The target is a winged helix-turn-helix transcriptional regulator from Alphaproteobacteria, or possibly one domain of it.

Target sequence: MLDPTLAALSDPNRRAILARLAEGEATVAEIAAPLPISQPAVSHHLKVLEEAGLILRRVDGQRRPCRIAPDALAPLEAWITRLRSAMEHNYQHLDAILAEAPEGD

Starting minibinder sequence: SEEELNKIIEEFDKEMEKAKTDEEAEAVYAKYGQKYLDRLKELGLEYDEENPPDFLDSSESSGEAVKEYEKNQ

Predicted structure:
């Protein structure tokens, strides 16, 4: 769903978390190390990302490494693709009109 | 005994699902850090710094949690 994805991505800390997870799996401590927020705050953001379907957790002993979910960004990609296609079509249509219309003085 | 520690971690995961604010998340971290260390003491086990649960993983916060636990005993 596009709306939950956009809501989850609206926070700059959540975007930074996803950028780290794009490099590979990470635990809460590994995610939090370069960030200016606490490990509990990172855990809360991860919960929001998980509820939006953007990340997955797995069990590894007592650790809970996180990773980006497969196809997490598919709704956003699809929406952007449709918007770009519509814009490109409108430019082509406008160009055809302008090429045929004489410029008035 | 490992199963008993894993039960505490499972409870932590469930309580984190309920947390809605940073303050609530901090409270869950503190509560489950203490519960885990209490259970270690009951079982006669030493804290394994190489395989910590998320709520006690190596950070300034995890060191403070262990110090606070020992201070309150």
């Amino acid at each position: 769903m596009l709306d939950p994805t956009l809501a989850a991505l609206s926070d700059p800390n959540r975007r930074a978390i996803l950028a780290r997870l794009a490099e590979g799996e990470a635990t809460v401590a590994e995610i939090a190390a370069p960030l200016p927020i606490s490990q509990p705050a990172v855990s809360h953001h991860l919960k929001v990302l998980e509820e939006a379907g953007l990340i997955l957790r797995r069990v590894d002993g007592q650790r809970r490494p996180c990773r980006i979910a497969p196809d997490a960004l598919a709704p956003l990609e699809a929406w952007i693709t449709r918007l770009r296609s519509a814009m490109e079509h409108n430019y082509q249509h406008l160009d055809a009109i302008l090429a045929e219309a004489p410029e008035g003085d | 005994s490992e199963e008993e520690l894993n039960k505490i971690i499972e409870e932590f995961d469930k309580e984190m699902e309920k947390a809605k604010t940073d303050e609530e998340a901090e409270a869950v971290y503190a509560k489950y850090g203490q519960k885990y260390l209490d259970r270690l003491k009951e079982l006669g086990l030493e804290y394994d710094e190489e395989n910590p649960p998320d709520f006690l993983d190596s950070s300034e916060s995890s060191g403070e949690a262990v110090k606070e636990y020992e201070k309150n005993q």

All structures and outcomes here were computed, so each is a prediction and none is an experimental measurement.

The first mutant was A25->H, in the binder's second helix, where alanine rested against the target's P40. This variant was predicted to engage the target less strongly than the starting design. The histidine could not be placed in a reliable complex. A ring may have been too large for the space beside the proline, and alanine stayed.

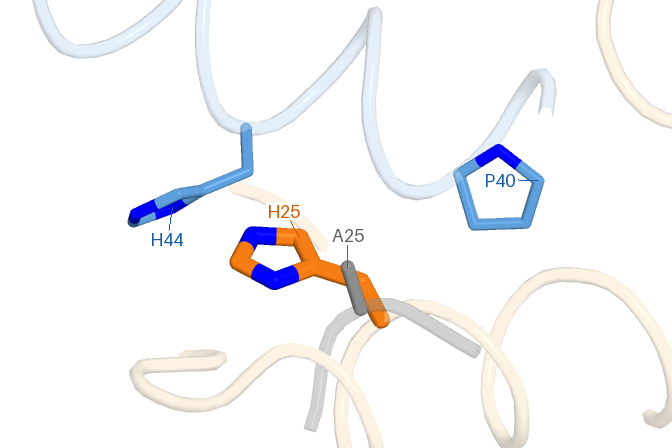
A25->H near the target's P40 and H44, with the old side chain gray, the new one orange and target residues blue. The close-ups each come from a single predicted structure, whose polar contacts are dashed; the text goes by what most predictions agree on, which may be fewer bonds.

D13->W, in the binder's first helix, replaced an aspartate that formed a salt bridge with the target's R64. Predicted affinity improved greatly. Tryptophan lay against the target's R57 and R64, while the binder's D22 gained a hydrogen bond to H44 and its D54 gained contacts with Q62 and R63. A broad ring can cover the flat ends and long stems of arginines, which probably outweighed an exposed ion pair. This became the best design so far.

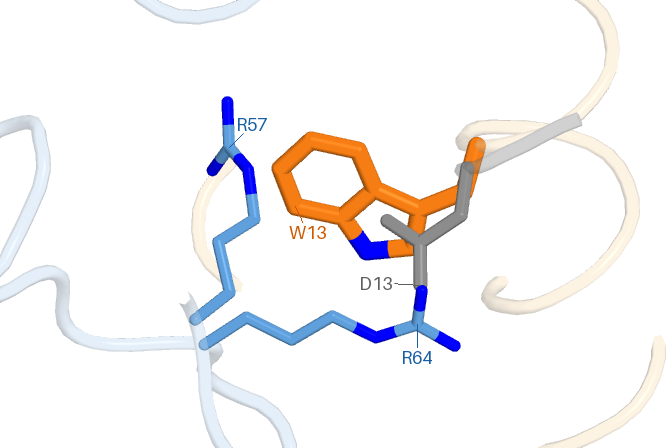
D13->W with the target's R57 and R64.

One helical turn earlier, I9->H changed an isoleucine that touched the target's Q62. Bearing this replacement, the binder was predicted to bind more strongly. Histidine hydrogen-bonded to the target's R57 and leaned on R64. The binder's N6 and E10 also gained polar contacts, although W13 left R64 and the backbone of the loop at A19 and K20 lost hydrogen bonds. A ring with polar atoms seemed better suited than a hydrocarbon to this arginine-rich patch, and H9 was carried forward with W13.

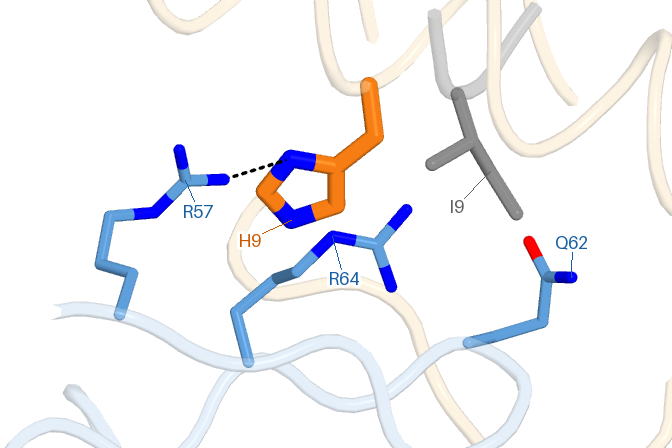
I9->H with the target's R57, Q62 and R64.

N6->K replaced a first-helix asparagine that now hydrogen-bonded to the target's Q62 and R64. The prediction pointed to a large loss in affinity, and no dependable binding arrangement emerged. Lysine cannot accept hydrogen bonds as asparagine does, and its positive charge was probably unwelcome beside an arginine. N6 was retained.

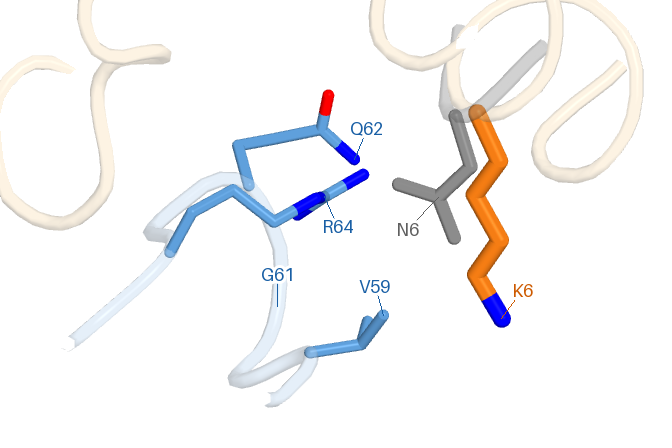
N6->K laid onto the earlier design's pose, with the target's V59, G61, Q62 and R64.

N51->L lay in the binder's long loop, where asparagine touched the target's G61 and Q62 and hydrogen-bonded to the backbone of Q62. This mutant was expected to bind far less avidly than the best design so far. Its placement on the target was uncertain. Leucine is similar in size but offers exposed backbone no polar partner, a plausible reason for the loss. Asparagine remained.

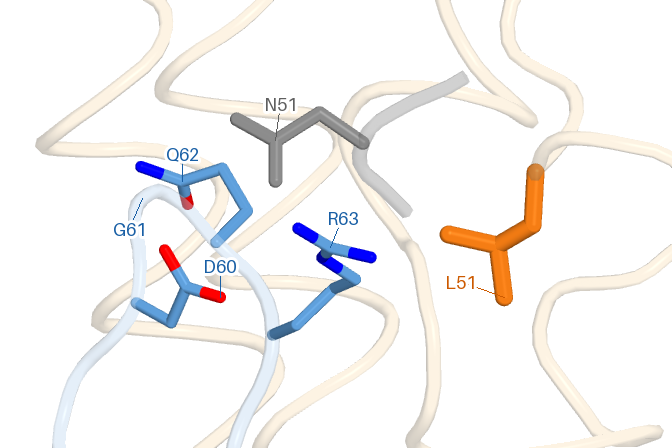
N51->L laid onto the earlier design's pose, with the target's D60, G61, Q62 and R63.

F12->Y added a hydroxyl to a first-helix phenylalanine that only grazed the target's S43. The result was essentially no change in predicted binding. Tyrosine touched S43 and hydrogen-bonded to it, but the binder's Y29 lost its own bond to that serine. Similarly, the binder's H9 took over from N6 in bonding to the target's Q62. These exchanges may have cancelled out, and the replacement was not adopted.

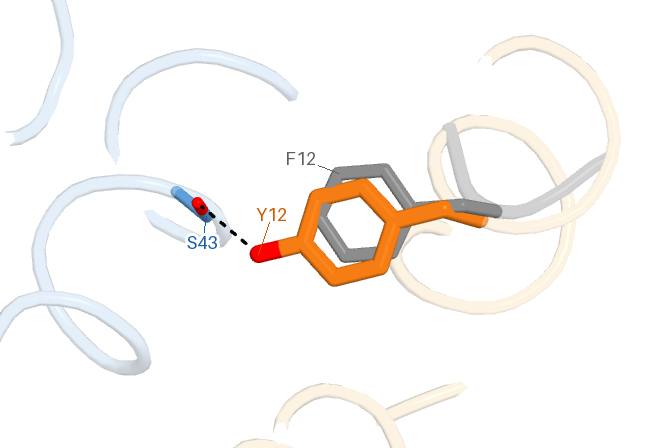
F12->Y with the target's S43.

D57->F changed a binder loop aspartate that sat against the target's A29 and made a backbone hydrogen bond to Q39. The variant engaged the target far less strongly in the prediction. Phenylalanine lay against the target's Q39 and P40 instead, while the binder's N51 lost its hold on Q62 and M16 lost a backbone bond to H44. The bulky ring probably shifted the fit at the expense of other contacts, so D57 stayed.

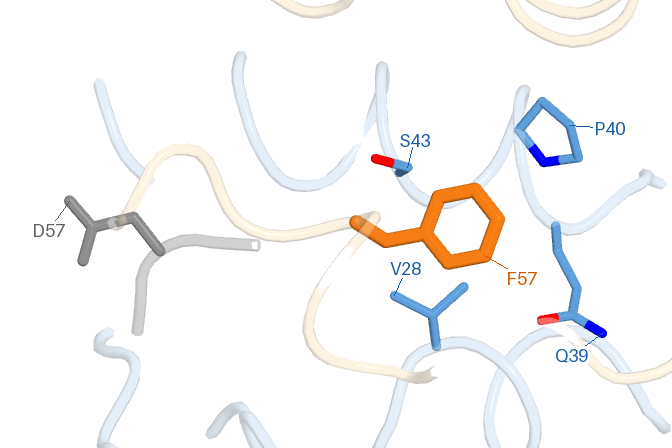
D57->F with the target's V28, Q39, P40 and S43, the old binder being laid onto the new pose.

In the same loop, D54->E lengthened an aspartate that touched the target's V28. Modelled affinity weakened sharply, and the complex could not be trusted. Since the charge was unchanged, the extra carbon may have misplaced the carboxylate or disturbed the loop. The replacement was dropped.

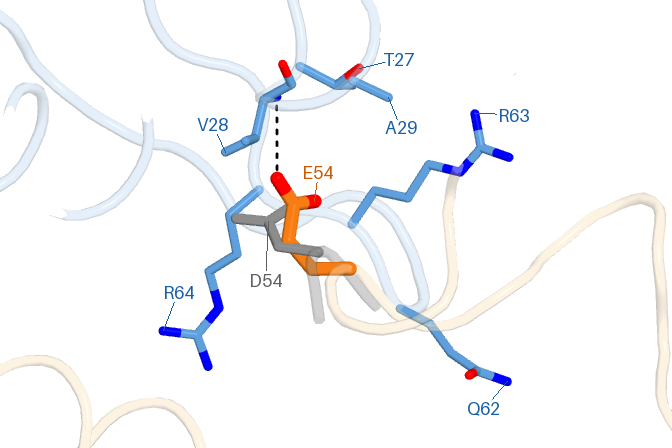
D54->E with the target's T27, V28, A29, Q62, R63 and R64.

W13->E exchanged the tryptophan, which by now contacted the target's S43, L46, K47, E50 and R57 and hydrogen-bonded to that E50. With glutamate there, the binder was predicted to bind much less strongly. It formed salt bridges with the target's K47 and R57, and more appeared from the binder's E17 and D54, while E10 lost its own. Ion pairs apparently could not substitute for the surface the ring had covered. W13 was kept.

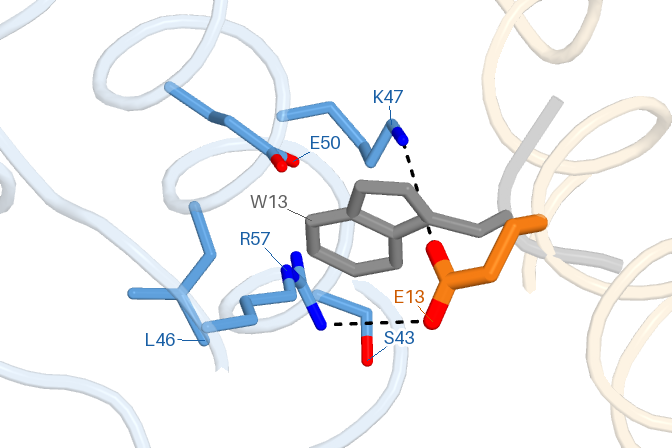
W13->E with the target's S43, L46, K47, E50 and R57.

D54->N neutralized the binder's aspartate beside the target's V28 while preserving its size. The likely result was a large drop in computed affinity, with no convincing bound structure. Together with D54->E, this suggested that the position needed both a short side chain and a negative charge, perhaps because target arginines were nearby. The contact with valine alone did not explain it, and D54 stayed.

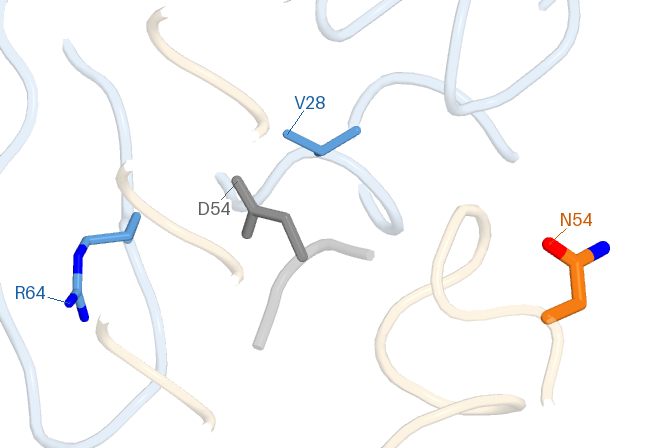
D54->N laid onto the earlier design's pose, with the target's V28 and R64.

M16->Y replaced a first-helix methionine that nestled against the target's S43 and H44 and made a backbone hydrogen bond to H44. This mutant was expected to bind far less avidly, and it found no well-defined position on the target. Methionine can bend to follow a helix surface, whereas the rigid ring may have held the two proteins apart. M16 was retained.

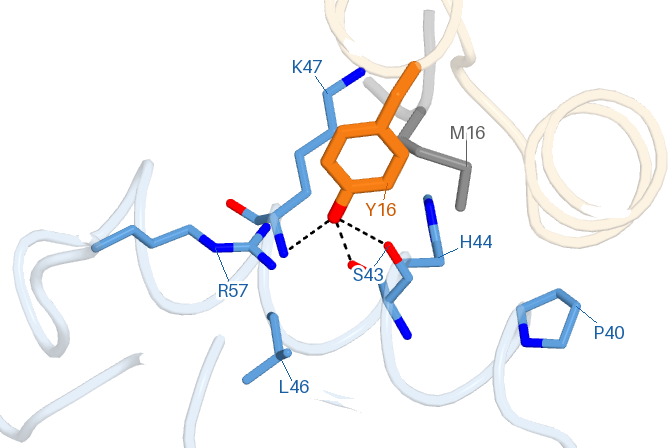
M16->Y with the target's P40, S43, H44, L46, K47 and R57.

F12->M returned to the binder's phenylalanine at the fringe of the target's S43. It gave a better predicted binder. Methionine also only brushed S43. The binder's H9 gained contact with the target's Q62, while N6 and N51 lost their bonds to it. These contacts did not explain the gain, since H9 had shifted similarly with tyrosine. A slimmer, flexible side chain may have let the helix settle better. M12 joined H9 and W13 in the best design so far.

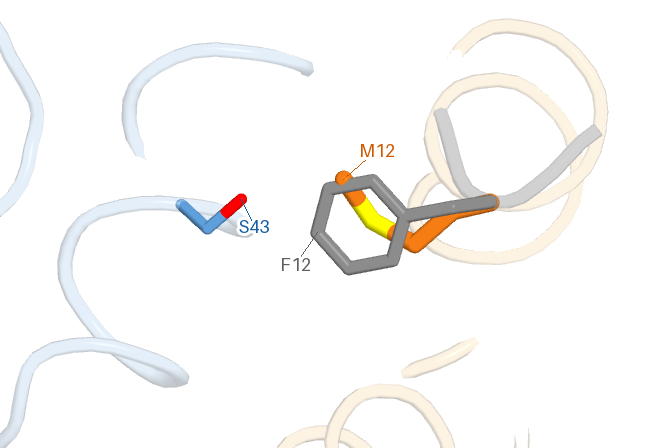
F12->M with the target's S43.

D22->S, in the binder's second helix, changed an aspartate that made only glancing contact with the target's A41. The variant was predicted to engage the target less strongly. Serine was equally marginal there, and the binder's D57 even gained a salt bridge with the target's R63. The contacts offered no explanation for the decline, and D22 stayed.

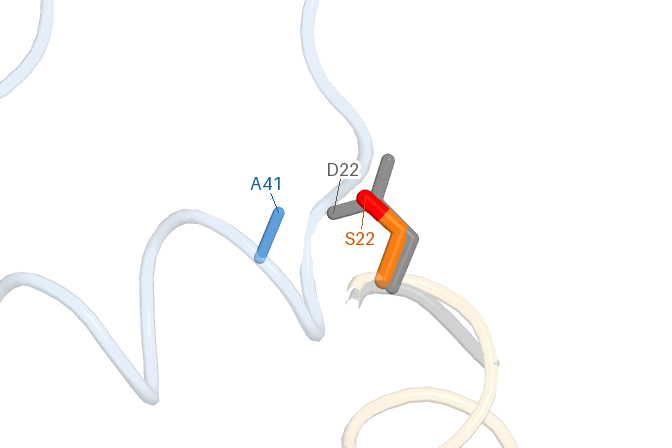
D22->S with the target's A41.

K20->W lay in the loop between the binder's first two helices, where lysine just reached the target's H44. Predicted affinity was left about as it was. Tryptophan rested on the target's H44 and V48, but this extra contact at the rim apparently contributed little. Lysine was kept.

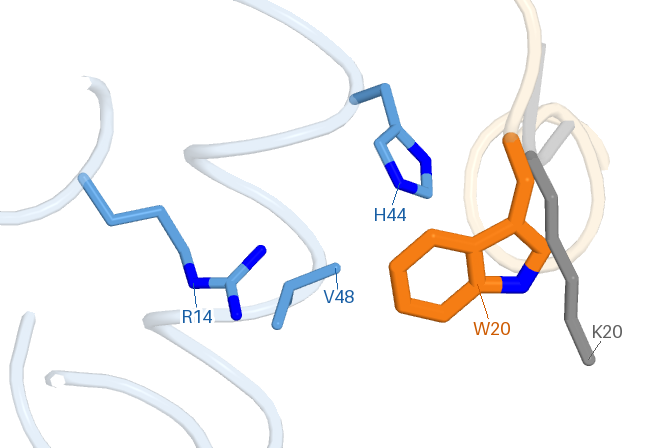
K20->W with the target's R14, H44 and V48.

M12->Q put an amide in place of the binder's methionine that skimmed the target's S43. Bearing glutamine, the binder was modelled to bind with roughly unchanged strength. The amide hydrogen-bonded to S43, which brought no evident benefit, just as with tyrosine. Position 12 seemed to care more about flexibility than polarity. M12 remained.

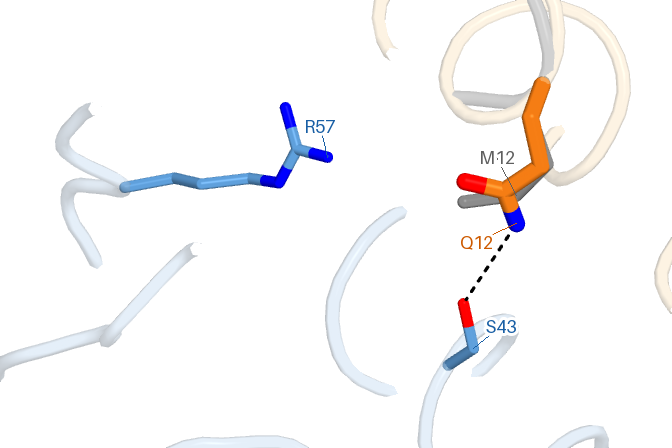
M12->Q with the target's S43 and R57.

W13->D restored the binder's original aspartate, removing the ring that lay across the target's L46, K47, E50 and R57. The forecast was a large loss in affinity. Aspartate formed a salt bridge with the target's R57, while the binder's E10 lost that pairing. As with glutamate, a small charged group probably left too much of the patch uncovered, and W13 stayed.

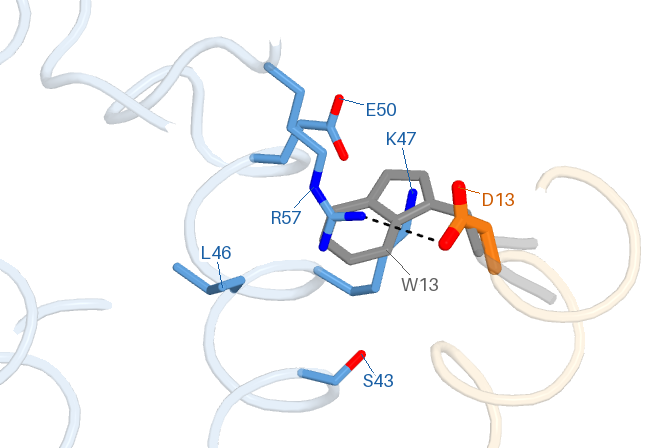
W13->D with the target's S43, L46, K47, E50 and R57.

E10->L replaced the first-helix glutamate that paired with the target's R57. This mutant was expected to bind about as avidly as the best design so far. Leucine made no persistent contact with the target, so the salt bridge seemed dispensable, as solvent-exposed ion pairs often are. The replacement was not adopted.

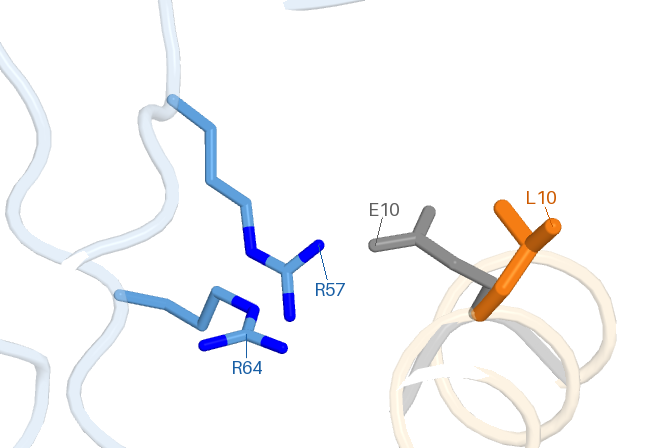
E10->L with the target's R57 and R64.

W13->Q put a neutral amide where the binder's tryptophan covered the target's L46, K47 and R57 and hydrogen-bonded to its E50. This gave a far worse predicted binder, without a credible docked structure. Glutamine can donate a hydrogen bond and carries no charge, so the common shortcoming of D, E and Q was probably the lack of a large ring. W13 was retained.

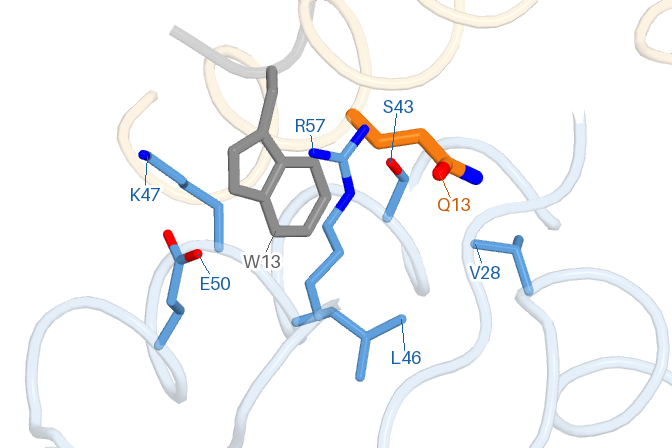
W13->Q laid onto the earlier design's pose, with the target's V28, S43, L46, K47, E50 and R57.

E2->M, near the start of the binder's first helix, changed a glutamate that lightly touched the target's G61 and Q62. The variant engaged the target less strongly in the prediction. Methionine only grazed Q62, and the binder's L5 contact and H9 hydrogen bond with that residue disappeared. The glutamate may have helped position the helix against this positively charged target loop, and it was kept.

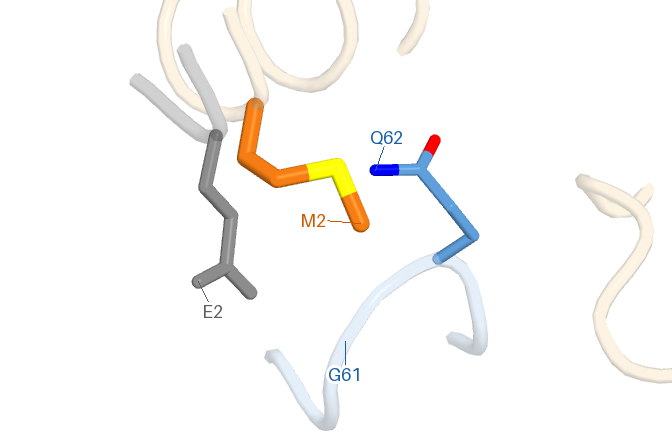
E2->M with the target's G61 and Q62.

The best design overall was I9->H + F12->M + D13->W. It was predicted to bind far better than the starting design, with a confidently modelled interface.

Final sequence: SEEELNKIHEEMWKEMEKAKTDEEAEAVYAKYGQKYLDRLKELGLEYDEENPPDFLDSSESSGEAVKEYEKNQ

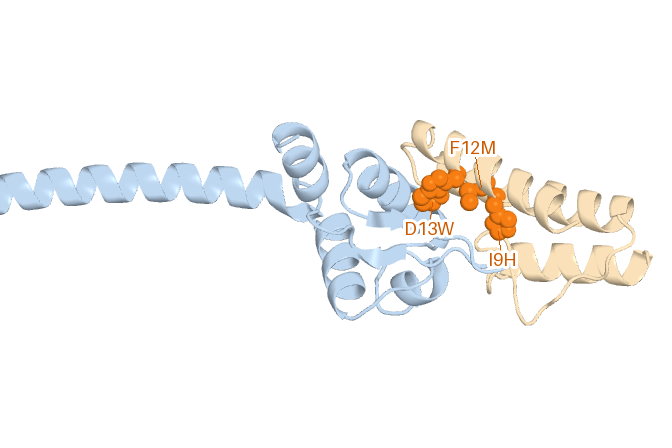
The whole final complex, with the target pale blue, the binder pale orange and the side chains that differ from the start as orange spheres.

Above all, the predictions favored a large aromatic at binder position 13, where tryptophan covered the target's L46, K47, E50 and R57. Toward the target's Q62 and R64 they favored polar hydrogen-bonding side chains, N6 and H9, with the binder's Y36 also bonding to Q62. Along the target helix from Q39 to H44, they preferred flexible M16 and small A25 to larger rings, with the binder's Y29 contributing an untested contact. Position 12 did best with a flexible, nonaromatic side chain. In the binder's long loop they favored short polar residues: N51, and D54 and D57 beside the target's V28 and A29.

The predictions argued against lysine at binder position 6, leucine at 51, rings at 16, 25 and 57, acids or glutamine at 13, and either lengthening or neutralizing D54. They also favored keeping the binder's E2 and D22 despite their slight contacts. Positions 10 and 20 tolerated the replacements tried, and an added salt bridge or hydrogen bond was not in itself a sign of stronger predicted binding.